A tyrosine stands at the end of a helix, just where the chain gives way to a loop, in the YgiT-type zinc finger domain-containing protein of Ignavibacteria bacterium RIFOXYC2_FULL_35_21. This protein is the target, and the binder is an antibody Fv.

The target sequence, possibly one domain of the protein: MEQCTNCGSSEFTEGKVNKVFNIDGEVIVVDNVPAKICKKCGDESFSRDTLAHIQSIIYGKPKKYIKAKAFENA

The starting Fv: VH: QVQLVQSGAEVKKPGSSVKVSCKASGYTFTVSNINWVRQAPGQGLEWMGRVDVLAGVTDYAEKFKKRVTITADKSTSTAYMELSSLRSEDTAVYYCARLARYYYSFAYWGQGTLVTVSS VL: EIVLTQSPDFQSVTPKEKVTITCSANSAVDEMYWYQQKPDQSPKLWVHGTSELESGVPSRFSGSGSGTDFTLTINSLEAEDAATYYCHHGTLYTSTFGGGTKVEIK

A model of the two together, with the target as the first chain:
């Protein structure tokens, strides 16, 4: 039986999460990432195939941009 | 700034193995795509393989597939290239390089590690 | 497997003259990268996306091409341009280099 590595719970749900990376001075958001989420503590886990897909998105020309506000922006 | 710093020069005998390290700094190592390229004296650049640190996936050039192992240690932000069954023609400078983000070019290079294979 | 063939292997060129380096792929590729390497140094990315000069690269350099045939040109050779130039094609998963072209000042 699989247990959460953070809290030991065996109760999980499947969901989608956004991951944020800081790379070379840029913030990259990878949205709608499939994750297995611990129902007790909220810890997120990802399959190897999902992690490889994240890499293919991080590298390469972005297809979408999102607007963000800077802390010091007027 | 992104930096890739490699281990020092090595002298090896034929039939042995060498493991070259490449320590990364200045960016989030877990999203690294680290490539290894070698250059024999007076010769061109030759791609050996790569590792995707996040997923632990590797790809190797067919020429090296049987003898090369590329790994990464997230805790030390270090990639490794190990080449086994060394021959004299493996004498070369070995480089690590990281992909640029928007293109599949190598924007960041280590300083190179000379490996000399002699009897 | 993509194979890149660079030509010529070597050029000795009078200062201020034009240098042309070609790179031919055995099948169509979407873009080409170029590197400059001086003795005892790591290669430096010089041109990406076929024609996009890296920051600090003098405007006398230009890259062009499509399909299987790509070119790096130096319109007027300067002494500091003496180096070996490599073409490169890659994907997220694999990479290949041309054999290199050594450019010297005559």
């Amino acid at each position: 039986m699989e247990q959460c590595t953070n809290c030991g719970s065996s109760e999980f749900t499947e969901g989608k999460v956004n991951k944020v990376f800081n790379i070379d001075g840029e913030v990259i958001v990878v949205d709608n990432v499939p994750a297995k989420i611990c129902k007790k503590c909220g810890d997120e886990s990802f399959s190897r195939d999902t992690l490889a897909h994240i890499q293919s998105i991080i590298y390469g020309k972005p297809k979408k941009y999102i607007k963000a506000k800077a802390f010091e922006n007027a | 700034q992104v930096q890739l710093v490699q281990s020092g020069a090595e002298v090896k005998k034929p039939g042995s193995s060498v493991k070259v390290s490449c320590k990364a700094s200045g960016y989030t190592f877990t999203v690294s795509n680290i490539n290894w390229v070698r250059q024999a004296p007076g010769q061109g650049l030759e791609w050996m393989g790569r590792v995707d640190v996040l997923a632990g996936v590797t790809d190797y050039a067919e020429k090296f597939k049987k003898r090369v192992t590329i790994t990464a240690d997230k805790s030390t932000s270090t990639a490794y290239m190990e080449l086994s069954s060394l021959r004299s023609e493996d004498t070369a400078v070995y480089y690590c390089a990281r992909l640029a983000r928007y293109y599949y070019s190598f924007a960041y290079w280590g300083q190179g590690t000379l490996v000399t294979v002699s009897s | 497997e993509i194979v890149l063939t660079q030509s010529p292997d070597f050029q000795s060129v009078t200062p201020k003259e034009k240098v042309t380096i070609t790179c031919s792929a055995n099948s169509a590729v979407d873009e080409m990268y170029w590197y400059q390497q001086k003795p005892d140094q790591s290669p430096k990315l010089w041109v990406h996306g076929t024609s996009e000069l890296e920051s600090g690269v003098p405007s006398r350099f230009s890259g062009s091409g499509s399909g299987t045939d790509f070119t790096l040109t130096i319109n007027s050779l300067e002494a500091e341009d003496a180096a070996t130039y490599y073409c490169h094609h890659g994907t997220l998963y694999t990479s290949t280099f041309g054999g290199g072209t050594k450019v010297e000042i005559k």

Heavy- and light-chain residues carry the prefixes H: and L:, while target residues, such as that tyrosine, Y59, have none. Numbering runs sequentially along each chain and follows no antibody scheme. Every structure and every verdict on binding here is computed, not measured. Each candidate is compared with the parent sequence, the best design up to that point.

## Candidate 1: H:Y102R/H:Y108F

Both tyrosines belong to CDR-H3. The starting Fv has no reliably modelled position on the target, so their contacts are unknown. Predicted affinity is about the same, and the parent stays. This candidate does settle into place: H:R102 forms a salt bridge with E26, rests on P62 and bonds backbone to backbone with Y59, while H:F108 grazes D24. These contacts bring no evident advantage.

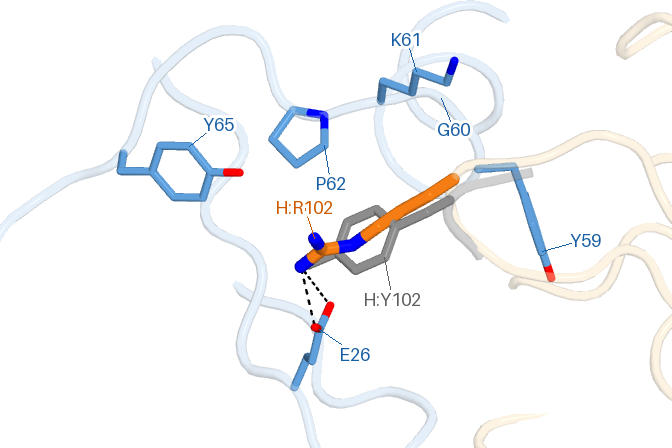
H:Y102R near E26, Y59 and P62, with the old side chain gray, the new one orange and target residues blue. Only one of the repeated predictions is pictured each time, with dashes for its possible hydrogen bonds; the text follows the consensus of the predictions, so the two can differ.

## Candidate 2: H:G56F/H:R101K

A CDR-H2 glycine becomes aromatic and a CDR-H3 arginine becomes lysine, neither having known partners. The pair is predicted to be harmful and is dropped. Its placement is also uncertain, so no contact explains the result.

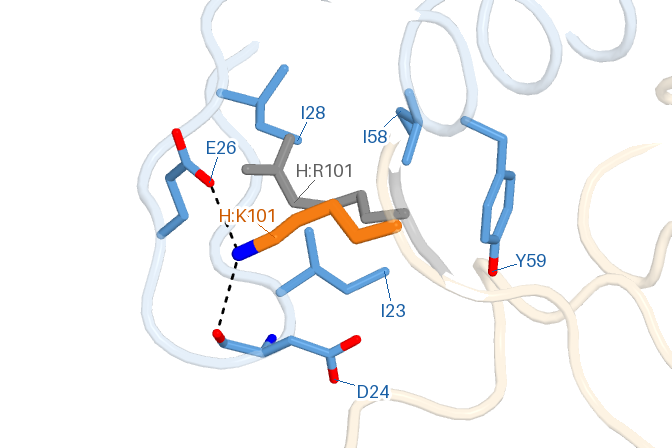
H:R101K beside I23, E26 and Y59.

## Candidate 3: H:Y27R/H:Y108S

Two tyrosines with no assignable contacts, in CDR-H1 and CDR-H3, give way to polar residues. The prediction is essentially unchanged, and the parent is retained. The Fv still finds no definite site.

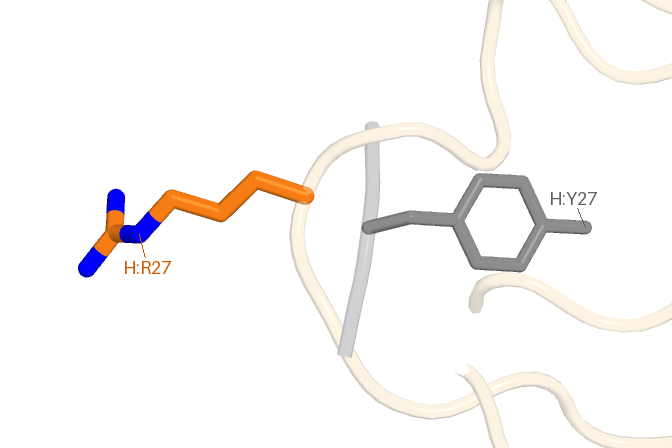
H:Y27R, with the old binder overlaid on the new pose and no target residue near enough to draw.

## Candidate 4: H:T28P/H:G56R

Proline replaces a CDR-H1 threonine and arginine replaces the CDR-H2 glycine, again with the original contacts unknown. The pair is predicted to be harmless but no help, and is set aside. The model is too uncertain to show what either does.

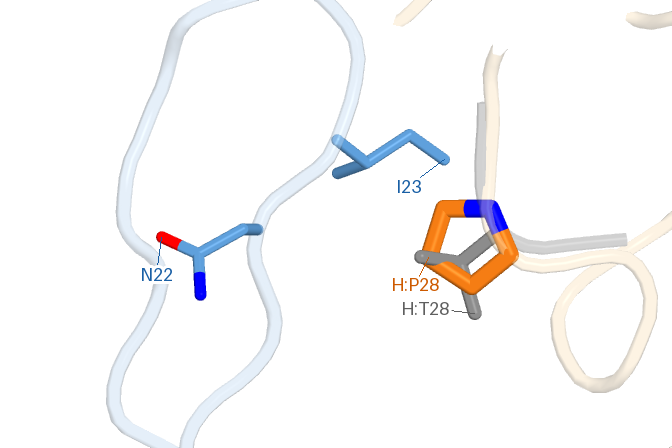
H:T28P near N22 and I23.

## Candidate 5: H:V31I

A CDR-H1 valine, its partners undetermined, is lengthened by one carbon. The candidate comes out level in the prediction, leaving the parent in place. The extra carbon alone does not anchor the Fv.

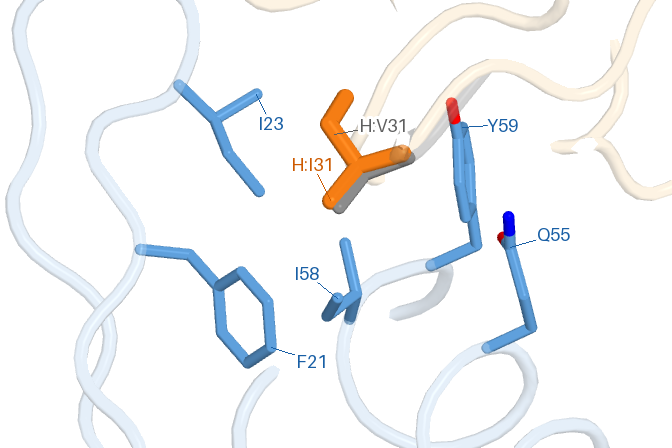
H:V31I among F21, I23, I58 and Y59.

## Candidate 6: H:R101I

The CDR-H3 arginine, which has no established contacts, is exchanged for a branched hydrocarbon. Predicted affinity is higher, and this becomes the parent sequence. The Fv now takes a defined position, with H:I101 against I23, E26 and Y59. Despite the nearby acid, this spot seems to suit a nonpolar group that can cover the isoleucine and the tyrosine ring better than a long, positively charged one.

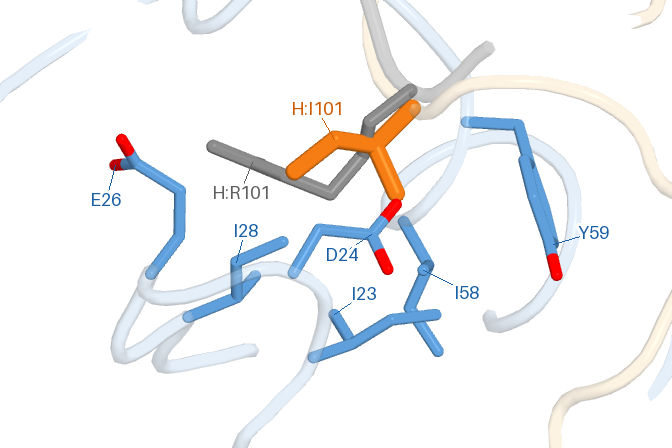
H:R101I with I23, E26 and Y59.

## Candidate 7: H:L54Y/H:Y103V

In the parent, H:L54 of CDR-H2 lies on the helix residues L51 and I54, and H:Y103 of CDR-H3 lies on K61. There is no clear predicted gain or loss, and neither replacement is kept. H:Y54 reaches F21 as well, and H:N33 gains a hydrogen bond to Q55, but H:V103 leaves K61 and only brushes Y59. The effects may cancel.

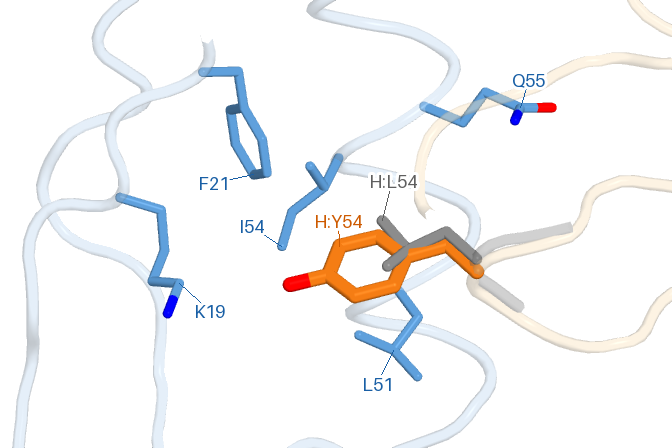
H:L54Y near F21, L51 and I54.

## Candidate 8: H:T28P/H:A55K

H:T28 hydrogen-bonds to the backbone of N22, and the small H:A55 of CDR-H2 fits against L51 and A52. This candidate is expected to be a much weaker binder and is discarded. It no longer docks convincingly. Proline cannot donate the threonine's hydrogen bond, and lysine may crowd the helix while bringing positive charge near R48. Proline's earlier neutral showing came in an unplaced Fv, so either replacement could be responsible.

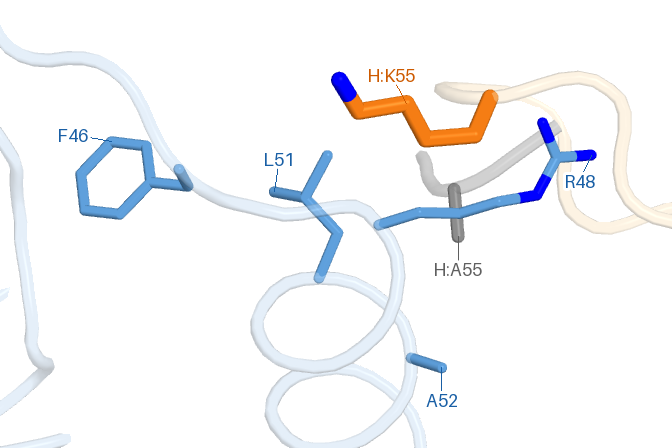
H:A55K overlaid on the earlier design's pose, near R48, L51 and A52.

## Candidate 9: H:L99F/H:Y102N/L:E52D

In CDR-H3, H:L99 leans on Y59, while H:Y102 hydrogen-bonds to E26, contacts K61 and P62, and pairs its backbone with that of Y59. L:E52 of CDR-L2 has no lasting contact. The candidate comes out behind in the prediction, so the parent stands.

H:F99 still meets Y59, and L:D52 stays free. H:N102 keeps P62 but loses E26 and K61, and its backbone bond moves to I58. Nearby, H:I101 trades Y59 for I28, and H:N33 loses a backbone bond to Y59. Asparagine may be too short to span from E26 to P62 as tyrosine and arginine do, though its effect is not isolated.

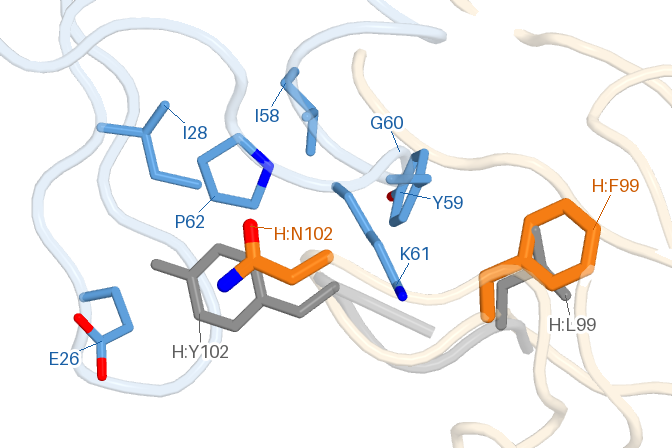
H:Y102N and H:L99F near E26, I58, Y59 and P62.

## Candidate 10: H:A100D/L:E31Y/L:L92Y

H:A100 of CDR-H3 skims Y59, L:E31 of CDR-L1 forms a salt bridge with K61, and L:L92 of CDR-L3 sits against S56 and Y59. The result is a large predicted loss, and the candidate is abandoned. No dependable arrangement remains. Removing the salt bridge, or putting an acid and a bulkier ring beside Y59, could each contribute.

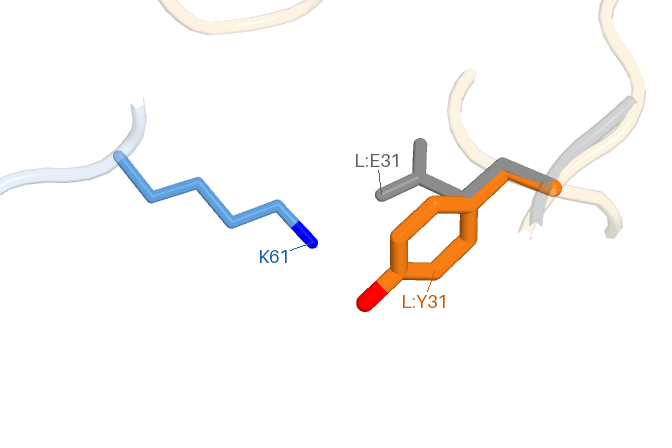
L:E31Y overlaid on the earlier design's pose, beside K61.

## Candidate 11: H:V31I/H:N33I

In CDR-H1, H:V31 touches F21 and I58 and makes backbone hydrogen bonds to Q55 and Y59. H:N33 rests on Y59 and has a backbone bond to it. The pair is predicted to be helpful and enters the parent sequence.

H:I31 keeps the valine's contacts and adds I23, while H:I33 stays on Y59 without the hydrogen bond. Fuller nonpolar coverage is the likely benefit. Since H:V31I alone was neutral in the starting Fv, the predicted gain may depend on H:I33 or on having H:I101 in place.

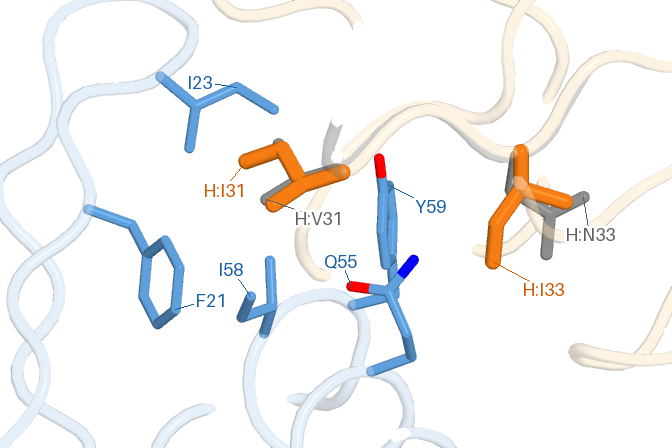
H:V31I and H:N33I with F21, I23, I58 and Y59.

## Candidate 12: H:G56R/H:V57I

These CDR-H2 neighbours face R48, the glycine only just reaching it and the valine lying against it. The candidate comes out ahead in the prediction, and both replacements carry forward. H:R56 still makes only glancing contact, and H:I57 remains on R48. Isoleucine may cover more of that arginine's hydrocarbon stem, but the contacts show no clear cause.

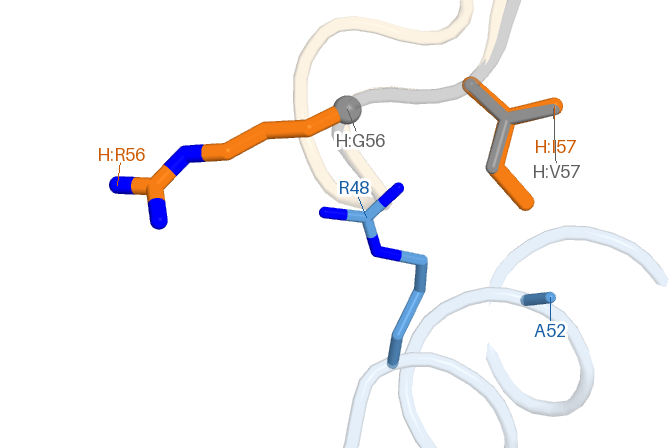
H:V57I and H:G56R near R48 and A52.

## Candidate 13: H:S32L

This CDR-H1 serine, between the two new isoleucines, lightly touches Q55 and Y59. Predicted affinity hardly moves, so serine stays. Leucine adds only a faint contact with I23, and H:I57 loses R48. The position seems to offer little extra surface to bury.

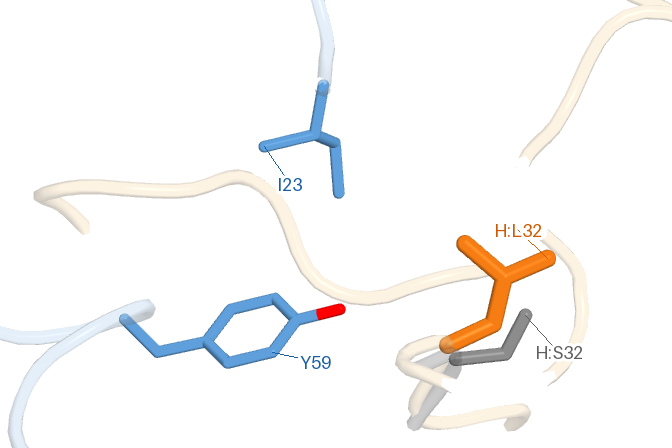
H:S32L near I23 and Y59.

## Candidate 14: H:Y102V/H:Y108E

H:Y102 bridges E26 and P62, hydrogen-bonding to the acid and, backbone to backbone, to Y59. H:Y108 lies against D24. Predicted affinity is far lower, and the parent is kept. The Fv loses its defined placement. Valine has neither the reach nor the hydrogen-bond donor to engage E26, and glutamate could be repelled by D24. The two effects cannot be separated.

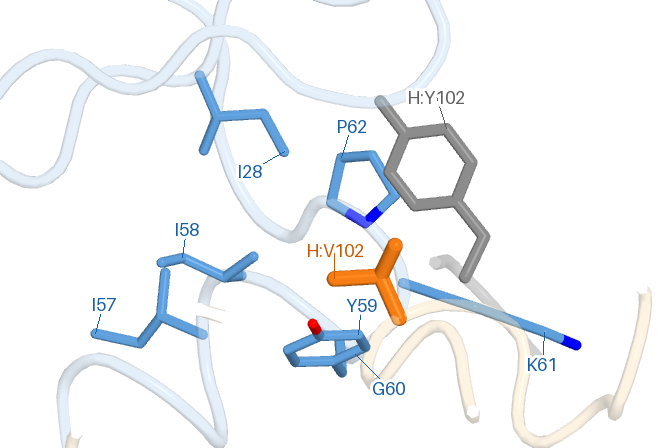
H:Y102V overlaid on the earlier design's pose, near I28, Y59 and P62.

## Candidate 15: H:I31V/H:A55S/L:L92K

All three original side chains are nonpolar: H:I31 meets F21, I23 and I58, H:A55 meets L51 and A52, and L:L92 meets S56 and Y59. The candidate falls far behind in the prediction and is not adopted.

H:V31 gives up I23, and H:S55 gives up A52. L:K92 hydrogen-bonds to S56 but leaves Y59, as does H:Y104, while H:Y102 picks up K61. The new contacts apparently cannot repay nonpolar packing lost in several places at once.

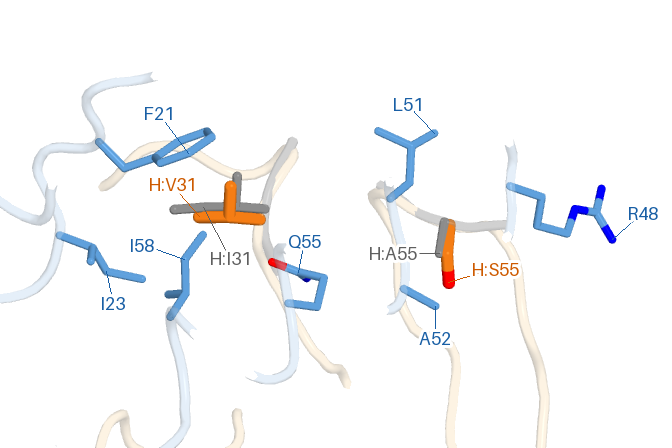
H:I31V and H:A55S near F21, I23, L51 and A52.

## Candidate 16: H:T28N/H:T30S/H:A107S

H:T28 now only grazes N22, while H:T30 in CDR-H1 and H:A107 in CDR-H3 make no consistent contact. The candidate is expected to be a stronger binder and replaces the parent. H:N28 likewise grazes N22, both serines stay off the target, and H:Y108 loses D24. The contacts do not explain this, although an effect on loop shape is possible.

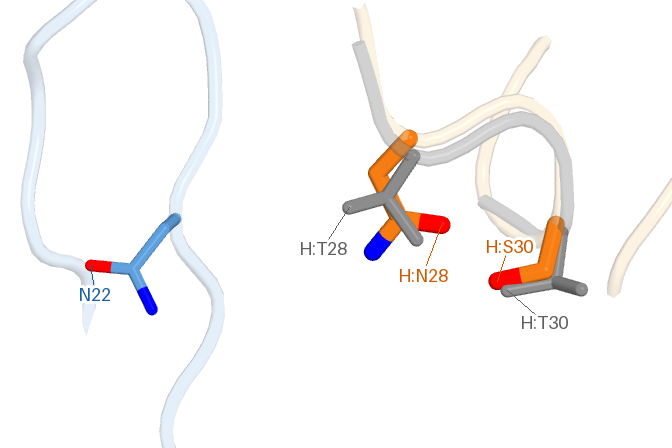
H:T28N and H:T30S near N22.

## What the target asks of a binder

Candidate 16 is the best design overall. It is predicted to bind far better than the starting Fv, with moderate confidence in the modelled interface.

Its sequence: VH: QVQLVQSGAEVKKPGSSVKVSCKASGYNFSISIINWVRQAPGQGLEWMGRVDVLARITDYAEKFKKRVTITADKSTSTAYMELSSLRSEDTAVYYCARLAIYYYSFSYWGQGTLVTVSS VL: EIVLTQSPDFQSVTPKEKVTITCSANSAVDEMYWYQQKPDQSPKLWVHGTSELESGVPSRFSGSGSGTDFTLTINSLEAEDAATYYCHHGTLYTSTFGGGTKVEIK

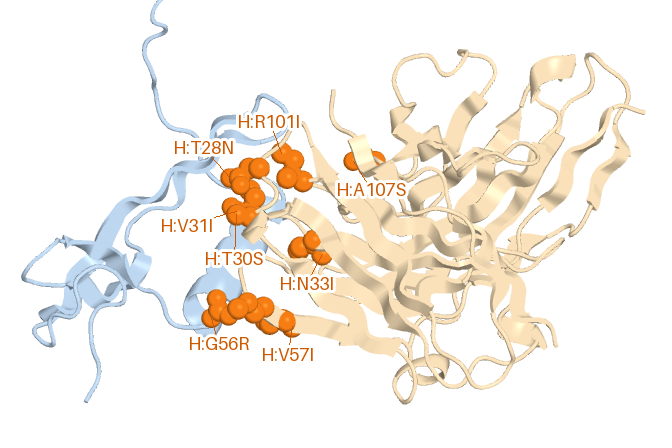
The final complex, target pale blue and binder pale orange, with side chains that differ from the start as orange spheres.

The predictions favor surrounding Y59 with nonpolar and aromatic side chains, here H:I33, H:L99, H:I101, H:Y104 and L:L92. Isoleucine at H:101 is the one replacement shown to help the prediction by itself. H:I31 extends this cover over F21, I23 and I58. Along the helix, the modelled fit uses H:L54 on L51, a small H:A55 against L51 and A52, and H:I57 on R48, with backbone hydrogen bonds to R48 from H:A55 and H:R56.

Around this core, the predictions favor complementary polar partners: H:R98 for D24, L:E31 for K61 and H:D52 for Q55. H:102 appears to need a long side chain that can hydrogen-bond to E26 while resting on P62.

They disfavor arginine or lysine at H:101 and, on the evidence of combined replacements only, a short residue at H:102, a polar or charged one at H:55, an acid beside Y59 or D24, and giving up L:L92 or the salt bridge to K61.